# Replacements in an antibody Fv against a DUF4157 domain-containing protein

The target is a DUF4157 domain-containing protein from Micrococcaceae.

Target sequence, possibly a single domain: MSGMWKTRAALNWVNLSTLLGLAVARAARCPVDRGPHGLWLARDYPWAFPAGGAFTVGSVILARPGLSVESDPRLLAHEARHAAQYAACLGLPFLLFYGLCAAYSVWRTGSPALANPFERDAGLEAGGYIGPQDQDRF

Starting Fv, numbered sequentially along each chain: VH: QVQLQQSGPRLVRPSQTLSLTCAISGDSEGTRSYLINWIRQSPSRGLEWLGYTYYKSSGGNDYAVSVKSRITVNPDTSRNQFTLQLNSVTPEDTALYYCARSTYYWNFFYWGQGTLVTVSS VL: QSALTQPASVSGSPGQSITISCTGTSSDFGFLFLLSWYQQHPDKAPKVLLYYPKVRSSGVSSRFSGSKSGNTASLTISGLQAEDQADYHCSSYGSGFKPVFGGGTKLTVL

Modelled complex:
């Protein structure tokens, strides 16, 4: 896994998803720093969409005010897995696939995450979607 | 098992500062970025969220607009404790005060036992 | 921050089904998948029943179910039992990253 980050980072530059993530961060006026393994960390994301503490676009992780993703290795790994999913889905087509899976999950469970294979692959508890006591149920 | 234990005085005079402490034990999750929240409950207003701070993070605080001018939530990470301070209290601040732990998804899975604070002269 | 509206009280007989509503504005419910329900018995802290509109927390009976339509979420308790007599609170994600609670509903089992 850690040896594959150079390929993932390169793919997300070539497929333009990292450029989109940096553009979102600039439009939202987020300070951006380099993270581990070719990730970019955008802080103080101010907008309501998307819900939650952090989200990923390409190799860019955007976090809400006060959340330090690098201080929570399980959350960082969850968001880094989404970066790998962008690369595997050739960039922006990931958004379409994720959206279809989120819609299926809402239909099945009421949550865009709980039956979404991309969120399950990234880890539901690691992303904060469920409590630790509920990990075994999903 | 994570437990939140509250302490603090139960009677406070008007215009003084209410100060409550929430101690966290049994945390095997170490480095997760949790929110420590303060929530109060009164018969007239029900549950009312007051504010949060981060556990073991350099993150900021956020507070409910209704109390923002009077409230501070402070971590004491050396003692694994979190303190609520509410200044210039009035009898309308009489309530049962809870601390609760959540993530950014506002799922309050862990609650303290509650501290009934009475503000009267 | 906008308050969520719940009925002040609901009653039912053992074995019946009852429904408790939680209504907000469209701005309060833009993120309704973050809605939670809490049960609170006298002299105890609230306990999570459902998080998200319809996901039961661990150990919660299947008699408790949730749904959402438009700006209204509903908690349904089927097969009402005496131990279900408690206060019920909804909460959601408000604007500016601030949680909001409903006014609470007292359930009386007749």
């Amino acid at each position: 896994m850690s040896g594959m980050w150079k390929t993932r980072a390169a793919l997300n530059w070539v497929n333009l998803s990292t450029l989109l993530g940096l553009a979102v961060a600039r439009a939202a006026r987020c300070p951006v720093d380099r993270g581990p393994h070719g990730l970019w960390l955008a802080r103080d994301y101010p907008w309501a969409f998307p819900a939650g503490g952090a989200f990923t676009v390409g190799s860019v992780i955007l976090a809400r005010p006060g959340l330090s993703v690098e201080s929570d290795p399980r959350l960082l790994a969850h968001e880094a897995r989404h970066a790998a999913q962008y690369a595997a889905c050739l960039g922006l087509p990931f958004l379409l696939f994720y959206g279809l899976c989120a819609a299926y999950s809402v239909w099945r469970t009421g949550s865009p995450a709980l039956a979404n294979p991309f969120e399950r692959d990234a880890g539901l508890e690691a992303g904060g979607y469920i409590g630790p006591q509920d990990q075994d149920r999903f | 098992q994570v437990q939140l234990q509250q302490s603090g005085p139960r009677l406070v005079r008007p215009s003084q500062t209410l100060s409550l402490t929430c101690a966290i034990s049994g945390d095997s999750e170490g480095t997760r970025s949790y929110l420590i929240n303060w929530i109060r409950q009164s018969p007239s207003r029900g549950l009312e969220w007051l504010g949060y701070t981060y556990y073991k993070s350099s993150g900021g605080n956020d507070y409910a607009v209704s109390v923002k001018s009077r409230i501070t939530v402070n971590p004491d990470t050396s003692r694994n404790q979190f303190t609520l301070q509410l200044n210039s209290v009035t009898p309308e601040d009489t309530a049962l005060y809870y601390c609760a732990r959540s993530t950014y998804y506002w799922n309050f899975f862990y609650w303290g036992q509650g501290t009934l604070v009475t503000v009267s002269s | 921050q906008s308050a969520l509206t719940q009925p002040a009280s609901v009653s039912g007989s053992p074995g019946q089904s009852i429904t408790i509503s939680c209504t907000g504005t469209s701005s309060d419910f833009g993120f309704l998948f973050l809605l939670s329900w809490y049960q609170q018995h006298p002299d105890k802290a609230p306990k999570v029943l459902l998080y998200y509109p319809k996901v039961r927390s661990s150990g919660v009976s299947s008699r408790f179910s949730g749904s959402k339509s438009g700006n209204t979420a509903s908690l349904t308790i089927s097969g009402l039992q005496a131990e279900d007599q408690a206060d019920y609170h909804c909460s959601s994600y408000g604007s500016g990253f601030k949680p909001v609670f409903g006014g609470g509903t007292k359930l009386t089992v007749l």

All structures and binding effects described here are computed rather than measured.

## 1. Light-chain L34Y

The light-chain L34Y variant's affinity is estimated to be higher than that of the starting design. In CDR-L1, Leu34 only grazes target Ala51, whereas Tyr34 rests against both Ala51 and Pro112. Light-chain Tyr93 also gains contact with target Ala51. The larger aromatic side chain probably fills a nonpolar space that leucine leaves open. This variant becomes the current lead.

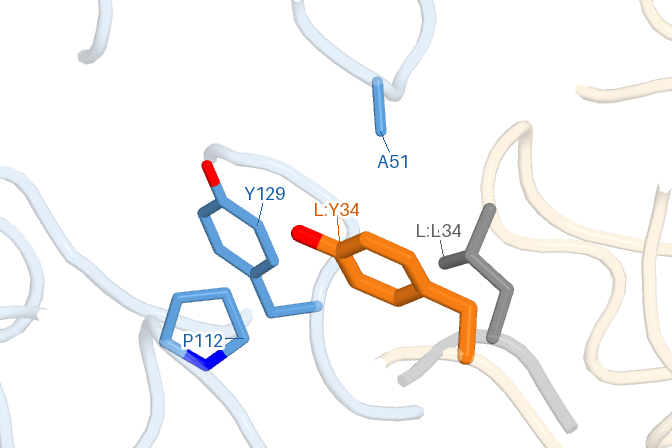
Light-chain L34Y, with the old side chain in gray, the new one in orange, and target Ala51, Pro112 and Tyr129 in blue. Throughout, dashed lines are the polar contacts of just the one model drawn; the text follows the consensus of the predictions, so the two can differ.

## 2. Heavy-chain Y54L

When Y54L is put into the heavy chain, predicted affinity holds near that of the current lead. Tyr54 in CDR-H2 lies against target Gly66 and Leu67, while leucine only brushes Leu67 and Ser68. Heavy-chain Arg32 also loses its salt bridge to target Glu125. The contacts do not explain why these losses cost so little. The replacement is not kept.

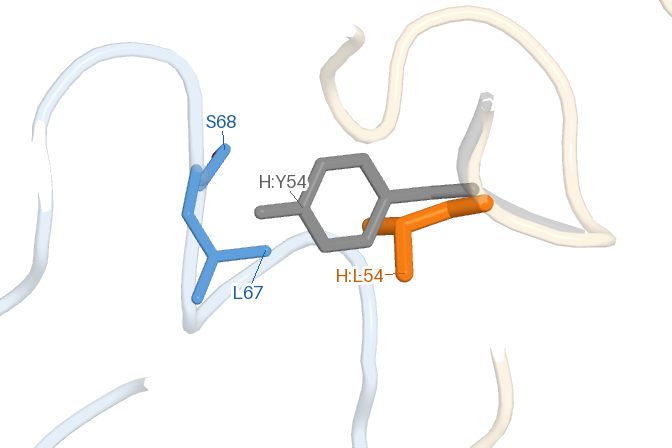
Heavy-chain Y54L beside target Leu67 and Ser68, with the old binder superimposed on the new pose.

## 3. Heavy-chain G59H, Y104S and F109Y

Modelled engagement of the target wanes with heavy-chain G59H, Y104S and F109Y. In CDR-H3, Ser104 gives up the tyrosine's packing against target Leu67, while Tyr109 keeps target Gly131 and adds Pro132. His59 in CDR-H2, like glycine, scarcely reaches target Gly66. Heavy-chain Ser33 loses its backbone hydrogen bond to target Asp72. Removal of the ring at position 104 is a plausible cause, though it is not tested alone. The current lead stands.

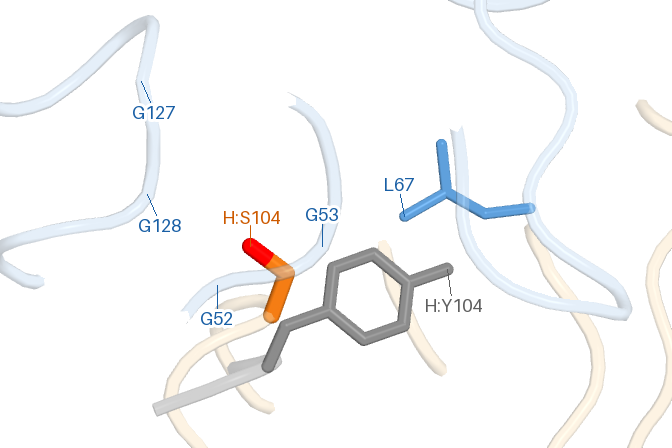
Heavy-chain Y104S with target Gly52, Gly53, Leu67, Gly127 and Gly128.

## 4. Light-chain F33M

For light-chain F33M, computed binding deteriorates relative to the current lead. Both side chains at this CDR-L1 position meet target Val106 and Pro112. Elsewhere, light-chain Pro53 leaves target Gly110, while heavy-chain Tyr105 and light-chain Phe97 gain target Ala51. These exchanges give no clear explanation, but a rigid, flat ring may fit this nonpolar patch better than flexible methionine does. Phenylalanine is retained.

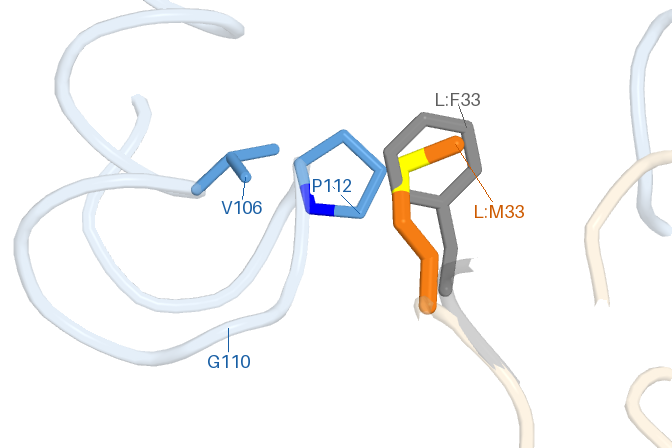
Light-chain F33M with target Val106, Gly110 and Pro112.

## 5. Heavy-chain R32K, Y105H and F109Y

For the heavy-chain R32K, Y105H and F109Y variant, predicted affinity declines. Arg32 in CDR-H1 forms salt bridges with target Asp72 and Glu125 and hydrogen bonds with the backbone of Glu125 and Ala126. Of these links, lysine keeps only the Glu125 salt bridge.

In CDR-H3, His105 preserves packing against target Gly52, Gly128 and Tyr129, exchanging a hydrogen bond to Tyr129 for bonds to the target backbone. Heavy-chain Tyr109 adds target Pro132 and Gln133. Lysine's inability to reproduce the broad bonding of a guanidinium group may outweigh these gains, although the effects cannot be separated. The current lead is unchanged.

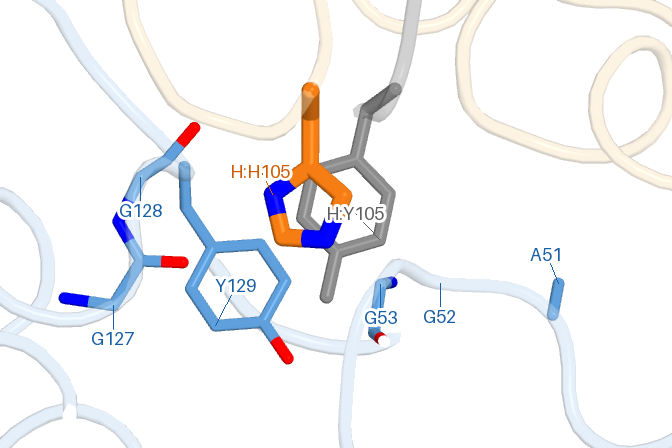
Heavy-chain Y105H with target Ala51 to Gly53 and Gly127 to Tyr129.

## 6. Heavy-chain Y54L with light-chain F29M and Y34K

The affinity of the variant carrying heavy-chain Y54L and light-chain F29M and Y34K is estimated to be far lower than that of the current lead. In CDR-L1, Phe29 covers target Phe49 and Ala51, and Tyr34 covers target Ala51 and Pro112. Neither methionine nor lysine maintains a contact. Heavy-chain Leu54 sits against target Leu67 and Ser68 instead of Gly66 and Leu67. Since Y54L alone is about neutral, the light-chain pair is the likelier cause, as it removes rings and brings a charge near a nonpolar surface. The variant is discarded.

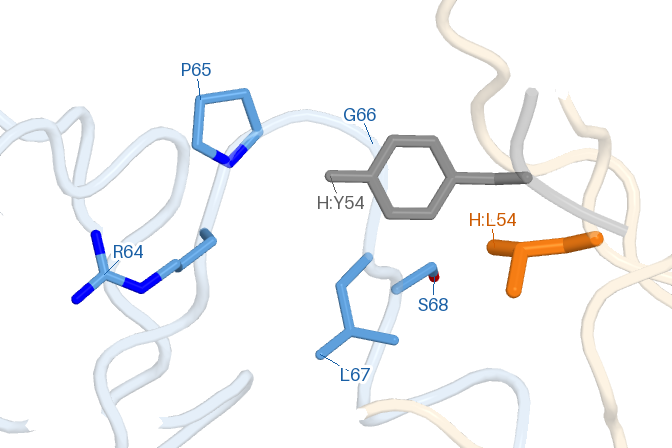
Heavy-chain Y54L beside the target loop from Arg64 to Ser68.

## 7. Heavy-chain G59L with light-chain F33D and V55L

When heavy-chain G59L and light-chain F33D and V55L are introduced, predicted affinity falls sharply. The variant cannot be placed reliably on the target, so its contacts are unknown. In the current lead, heavy-chain Gly59 skims target Gly66, light-chain Phe33 meets target Val106 and Pro112, and light-chain Val55 meets target Leu114. Burying aspartate against valine and proline would be costly, but this explanation rests on chemistry alone. None of the replacements is kept.

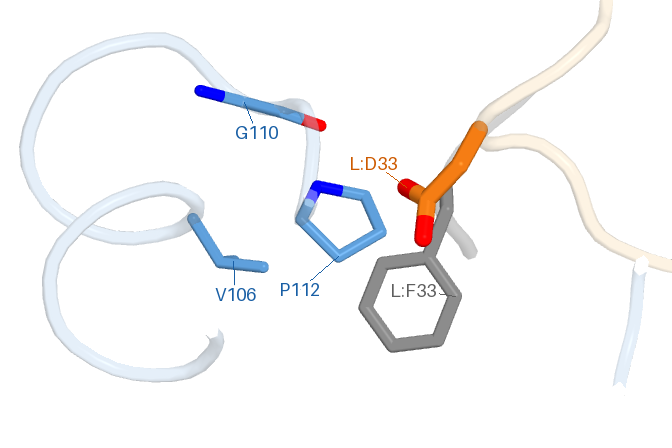
Light-chain F33D with target Val106, Gly110 and Pro112.

## 8. Heavy-chain E29D, Y104F and F109Y

Modelled engagement of the target intensifies with heavy-chain E29D, Y104F and F109Y. In CDR-H3, Phe104 keeps target Leu67 and adds Gly52 and Gly53, while position 109 moves from target Gly131 to Gln133. In CDR-H1, the shorter Asp29 loses the salt bridge to target Arg74, but Ser33 gains a hydrogen bond to target Asp72. Heavy-chain Thr103 also settles against target Gly128.

Without its hydroxyl, the ring at position 104 may lie closer to the glycine backbone. No single replacement can be credited, however, and F109Y also occurs in variants 3 and 5, both predicted to be weaker. This variant becomes the current lead.

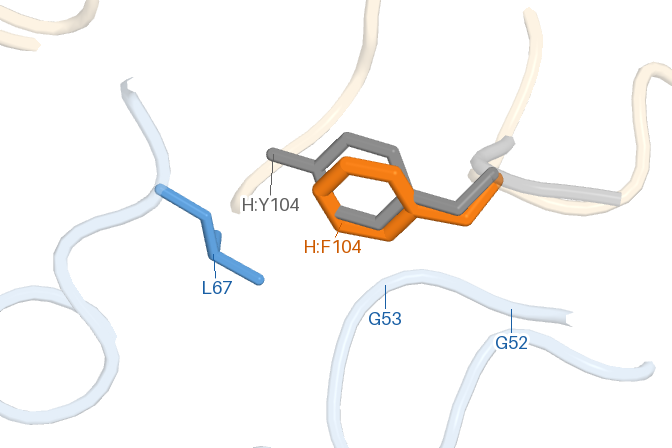
Heavy-chain Y104F with target Gly52, Gly53 and Leu67.

## 9. Heavy-chain G59D

For heavy-chain G59D, computed binding improves relative to the current lead. Glycine makes only glancing contact with target Gly66, whereas aspartate forms a backbone-to-backbone hydrogen bond with it. Nearby in CDR-H2, Ser57 gains target Ser71, and Ser58 meets target Leu67 and bonds to the Ser68 backbone. Heavy-chain Phe104 releases target Leu67, and heavy-chain Tyr110 releases target Gln133. Because the new bond does not involve the carboxylate, aspartate may act by favoring a loop shape that fits the target. This variant becomes the current lead.

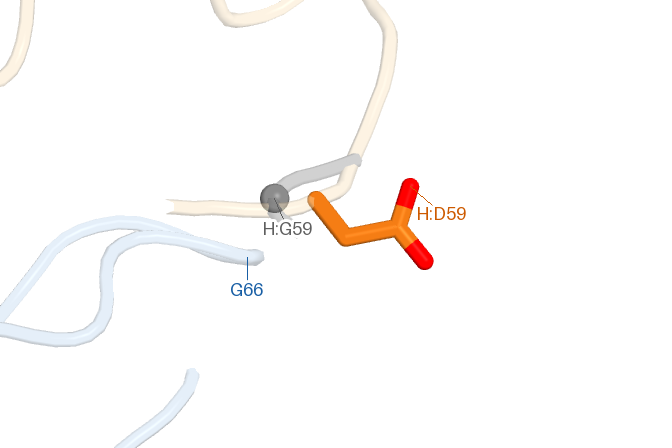
Heavy-chain G59D with target Gly66.

## 10. Heavy-chain Y34D with light-chain S57V and S95M

For the variant with heavy-chain Y34D and light-chain S57V and S95M, predicted affinity declines steeply. All three original residues are marginal to the interface. Heavy-chain Asp34 and light-chain Met95 make no lasting contact, and light-chain Val57 only skirts target Gln133, Asp134 and Arg137. The clearer loss is at heavy-chain Arg32, which gives up its salt bridge to target Asp72 and its bond to the Glu125 backbone. The new acid nearby in CDR-H1 may disturb this arginine, though that effect is not isolated. The current lead stands.

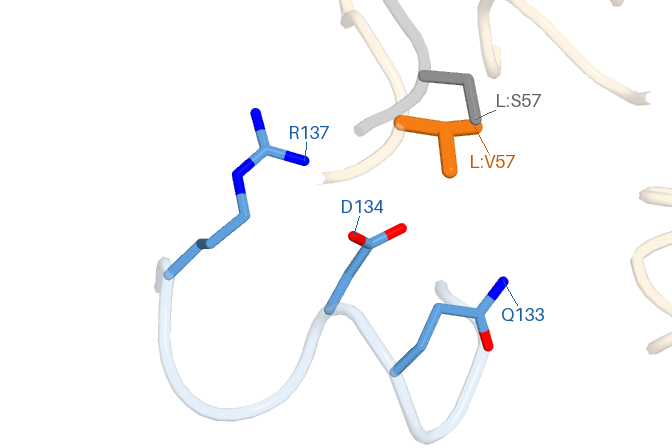
Light-chain S57V with target Gln133, Asp134 and Arg137.

## 11. Heavy-chain F104I and Y109N with light-chain F33Y

The affinity of the variant carrying heavy-chain F104I and Y109N and light-chain F33Y is estimated to be lower than that of the current lead. Heavy-chain Phe104 lies against target Gly52, Gly53 and Arg64, whereas isoleucine meets Leu67 and Leu75. Heavy-chain Asn109 hardly reaches target Gln133, and light-chain Tyr33 preserves contact with target Val106 and Pro112. The binder shifts, and heavy-chain Arg32 loses its salt bridge to target Asp72. The CDR-H3 rings may therefore help to set the binding orientation, although a contribution from F33Y cannot be excluded. The variant is not kept.

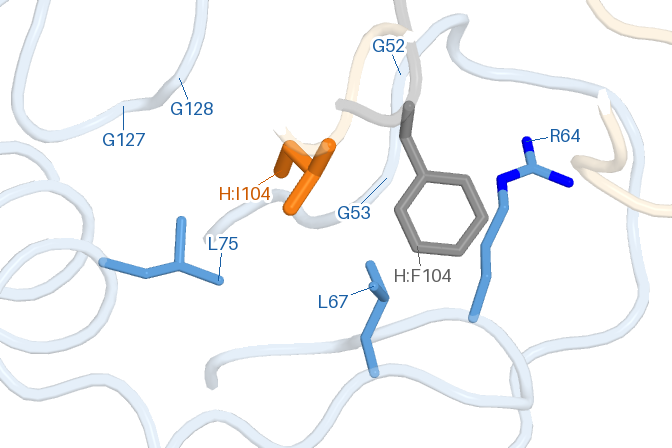
Heavy-chain F104I among target residues including Gly52, Gly53, Arg64, Leu67 and Leu75.

## 12. Heavy-chain S33Q and Y105T with light-chain K54L

Modelled engagement wanes markedly with heavy-chain S33Q and Y105T and light-chain K54L. Heavy-chain Tyr105 spans target Ala51, Gly52, Gly128 and Tyr129, while threonine only meets Tyr129 and bonds to the Gly128 backbone. Heavy-chain Gln33 keeps the backbone hydrogen bond to target Asp72 but lacks serine's side-chain bond. In CDR-L2, Leu54 stays against target Thr109 yet cannot reproduce lysine's bond to the target Trp107 backbone. Lost aromatic surface and lost hydrogen bonds may both contribute. The current lead is retained.

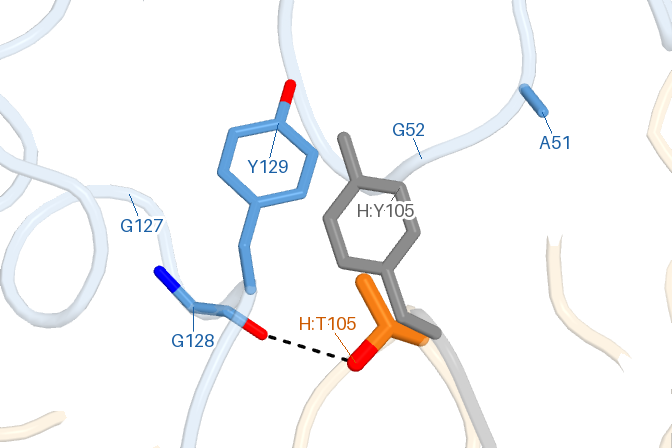
Heavy-chain Y105T with target Ala51, Gly52, Gly127, Gly128 and Tyr129.

## 13. Heavy-chain R32K and Y109L with light-chain S58V

With heavy-chain R32K and Y109L and light-chain S58V, predicted engagement of the target weakens greatly. Heavy-chain Lys32 only grazes target Asp72 and Glu125, forming none of arginine's salt bridges or hydrogen bonds. Heavy-chain Leu109 loses target Gln133. Light-chain Val58 sits closer than serine does, meeting target Gln133 and Arg137 and bonding through its backbone to Asp134. Together with variant 5, this suggests that charge alone is insufficient at heavy-chain position 32, although both variants also alter position 109. The replacements are discarded.

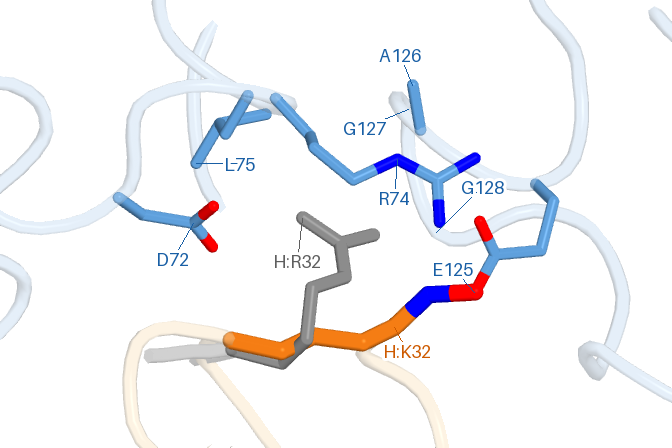
Heavy-chain R32K among target residues including Asp72, Arg74, Glu125 and Ala126.

## 14. Heavy-chain S58P and D59R with light-chain P53A

For heavy-chain S58P and D59R with light-chain P53A, computed binding deteriorates severely relative to the current lead. In CDR-H2, Pro58 loses serine's contacts with target Leu67 and Ser68, and Arg59 loses the backbone bond to target Gly66. Heavy-chain Tyr54 also forfeits its bonds to the backbone of target Pro65 and Leu67. Light-chain Ala53 no longer reaches target Gly110. Proline's restricted backbone, the charge reversal or both probably reshape CDR-H2, though their shares and that of P53A are unresolved. The current lead stands.

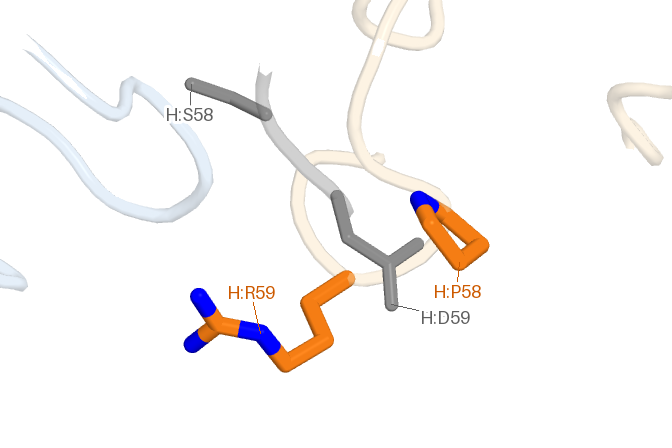
Heavy-chain S58P and D59R, with the old binder superimposed on the new pose and no target residue near enough to be drawn.

## Final design and target preferences

The best design is variant 9, which carries light-chain L34Y and heavy-chain E29D, G59D, Y104F and F109Y. It is predicted to bind far better than the starting Fv, and its interface is modelled with confidence. Here heavy-chain Asp29 does form a salt bridge with target Arg74, so the loss seen in variant 8 is not inherent to aspartate.

Final sequences: VH: QVQLQQSGPRLVRPSQTLSLTCAISGDSDGTRSYLINWIRQSPSRGLEWLGYTYYKSSDGNDYAVSVKSRITVNPDTSRNQFTLQLNSVTPEDTALYYCARSTFYWNFYYWGQGTLVTVSS VL: QSALTQPASVSGSPGQSITISCTGTSSDFGFLFYLSWYQQHPDKAPKVLLYYPKVRSSGVSSRFSGSKSGNTASLTISGLQAEDQADYHCSSYGSGFKPVFGGGTKLTVL

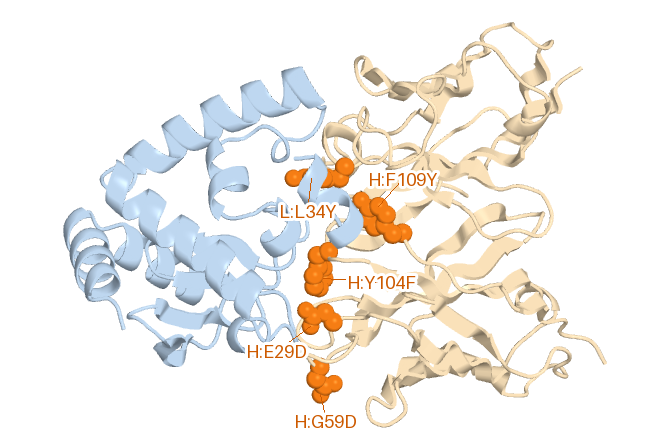
The final complex, with the target in pale blue, the binder in pale orange and side chains that differ from the start as orange spheres.

The predictions favor aromatic side chains against the target's small and nonpolar residues. The evidence is most direct for light-chain Tyr34, at target Ala51 and Pro112, and light-chain Phe33, at target Val106 and Pro112. A single replacement also supports heavy-chain Asp59, which accompanies a closer fit of CDR-H2 along target Gly66 to Ser71. Heavy-chain position 54 is more permissive and accepts leucine.

Combined variants suggest, less directly, keeping rings at heavy-chain positions 104 and 105, against the target's glycine-rich loops, and at light-chain position 29, beside target Phe49. They likewise favor heavy-chain Arg32 between target Asp72 and Glu125, with a small hydrogen-bonding serine next to it.

The predictions disfavor charged residues at light-chain positions 33 and 34, nonaromatic substitutes for the CDR-H3 rings, lysine in place of heavy-chain Arg32, an acid at heavy-chain position 34, and proline and arginine at heavy-chain positions 58 and 59. Each of these cautions rests on variants with several replacements.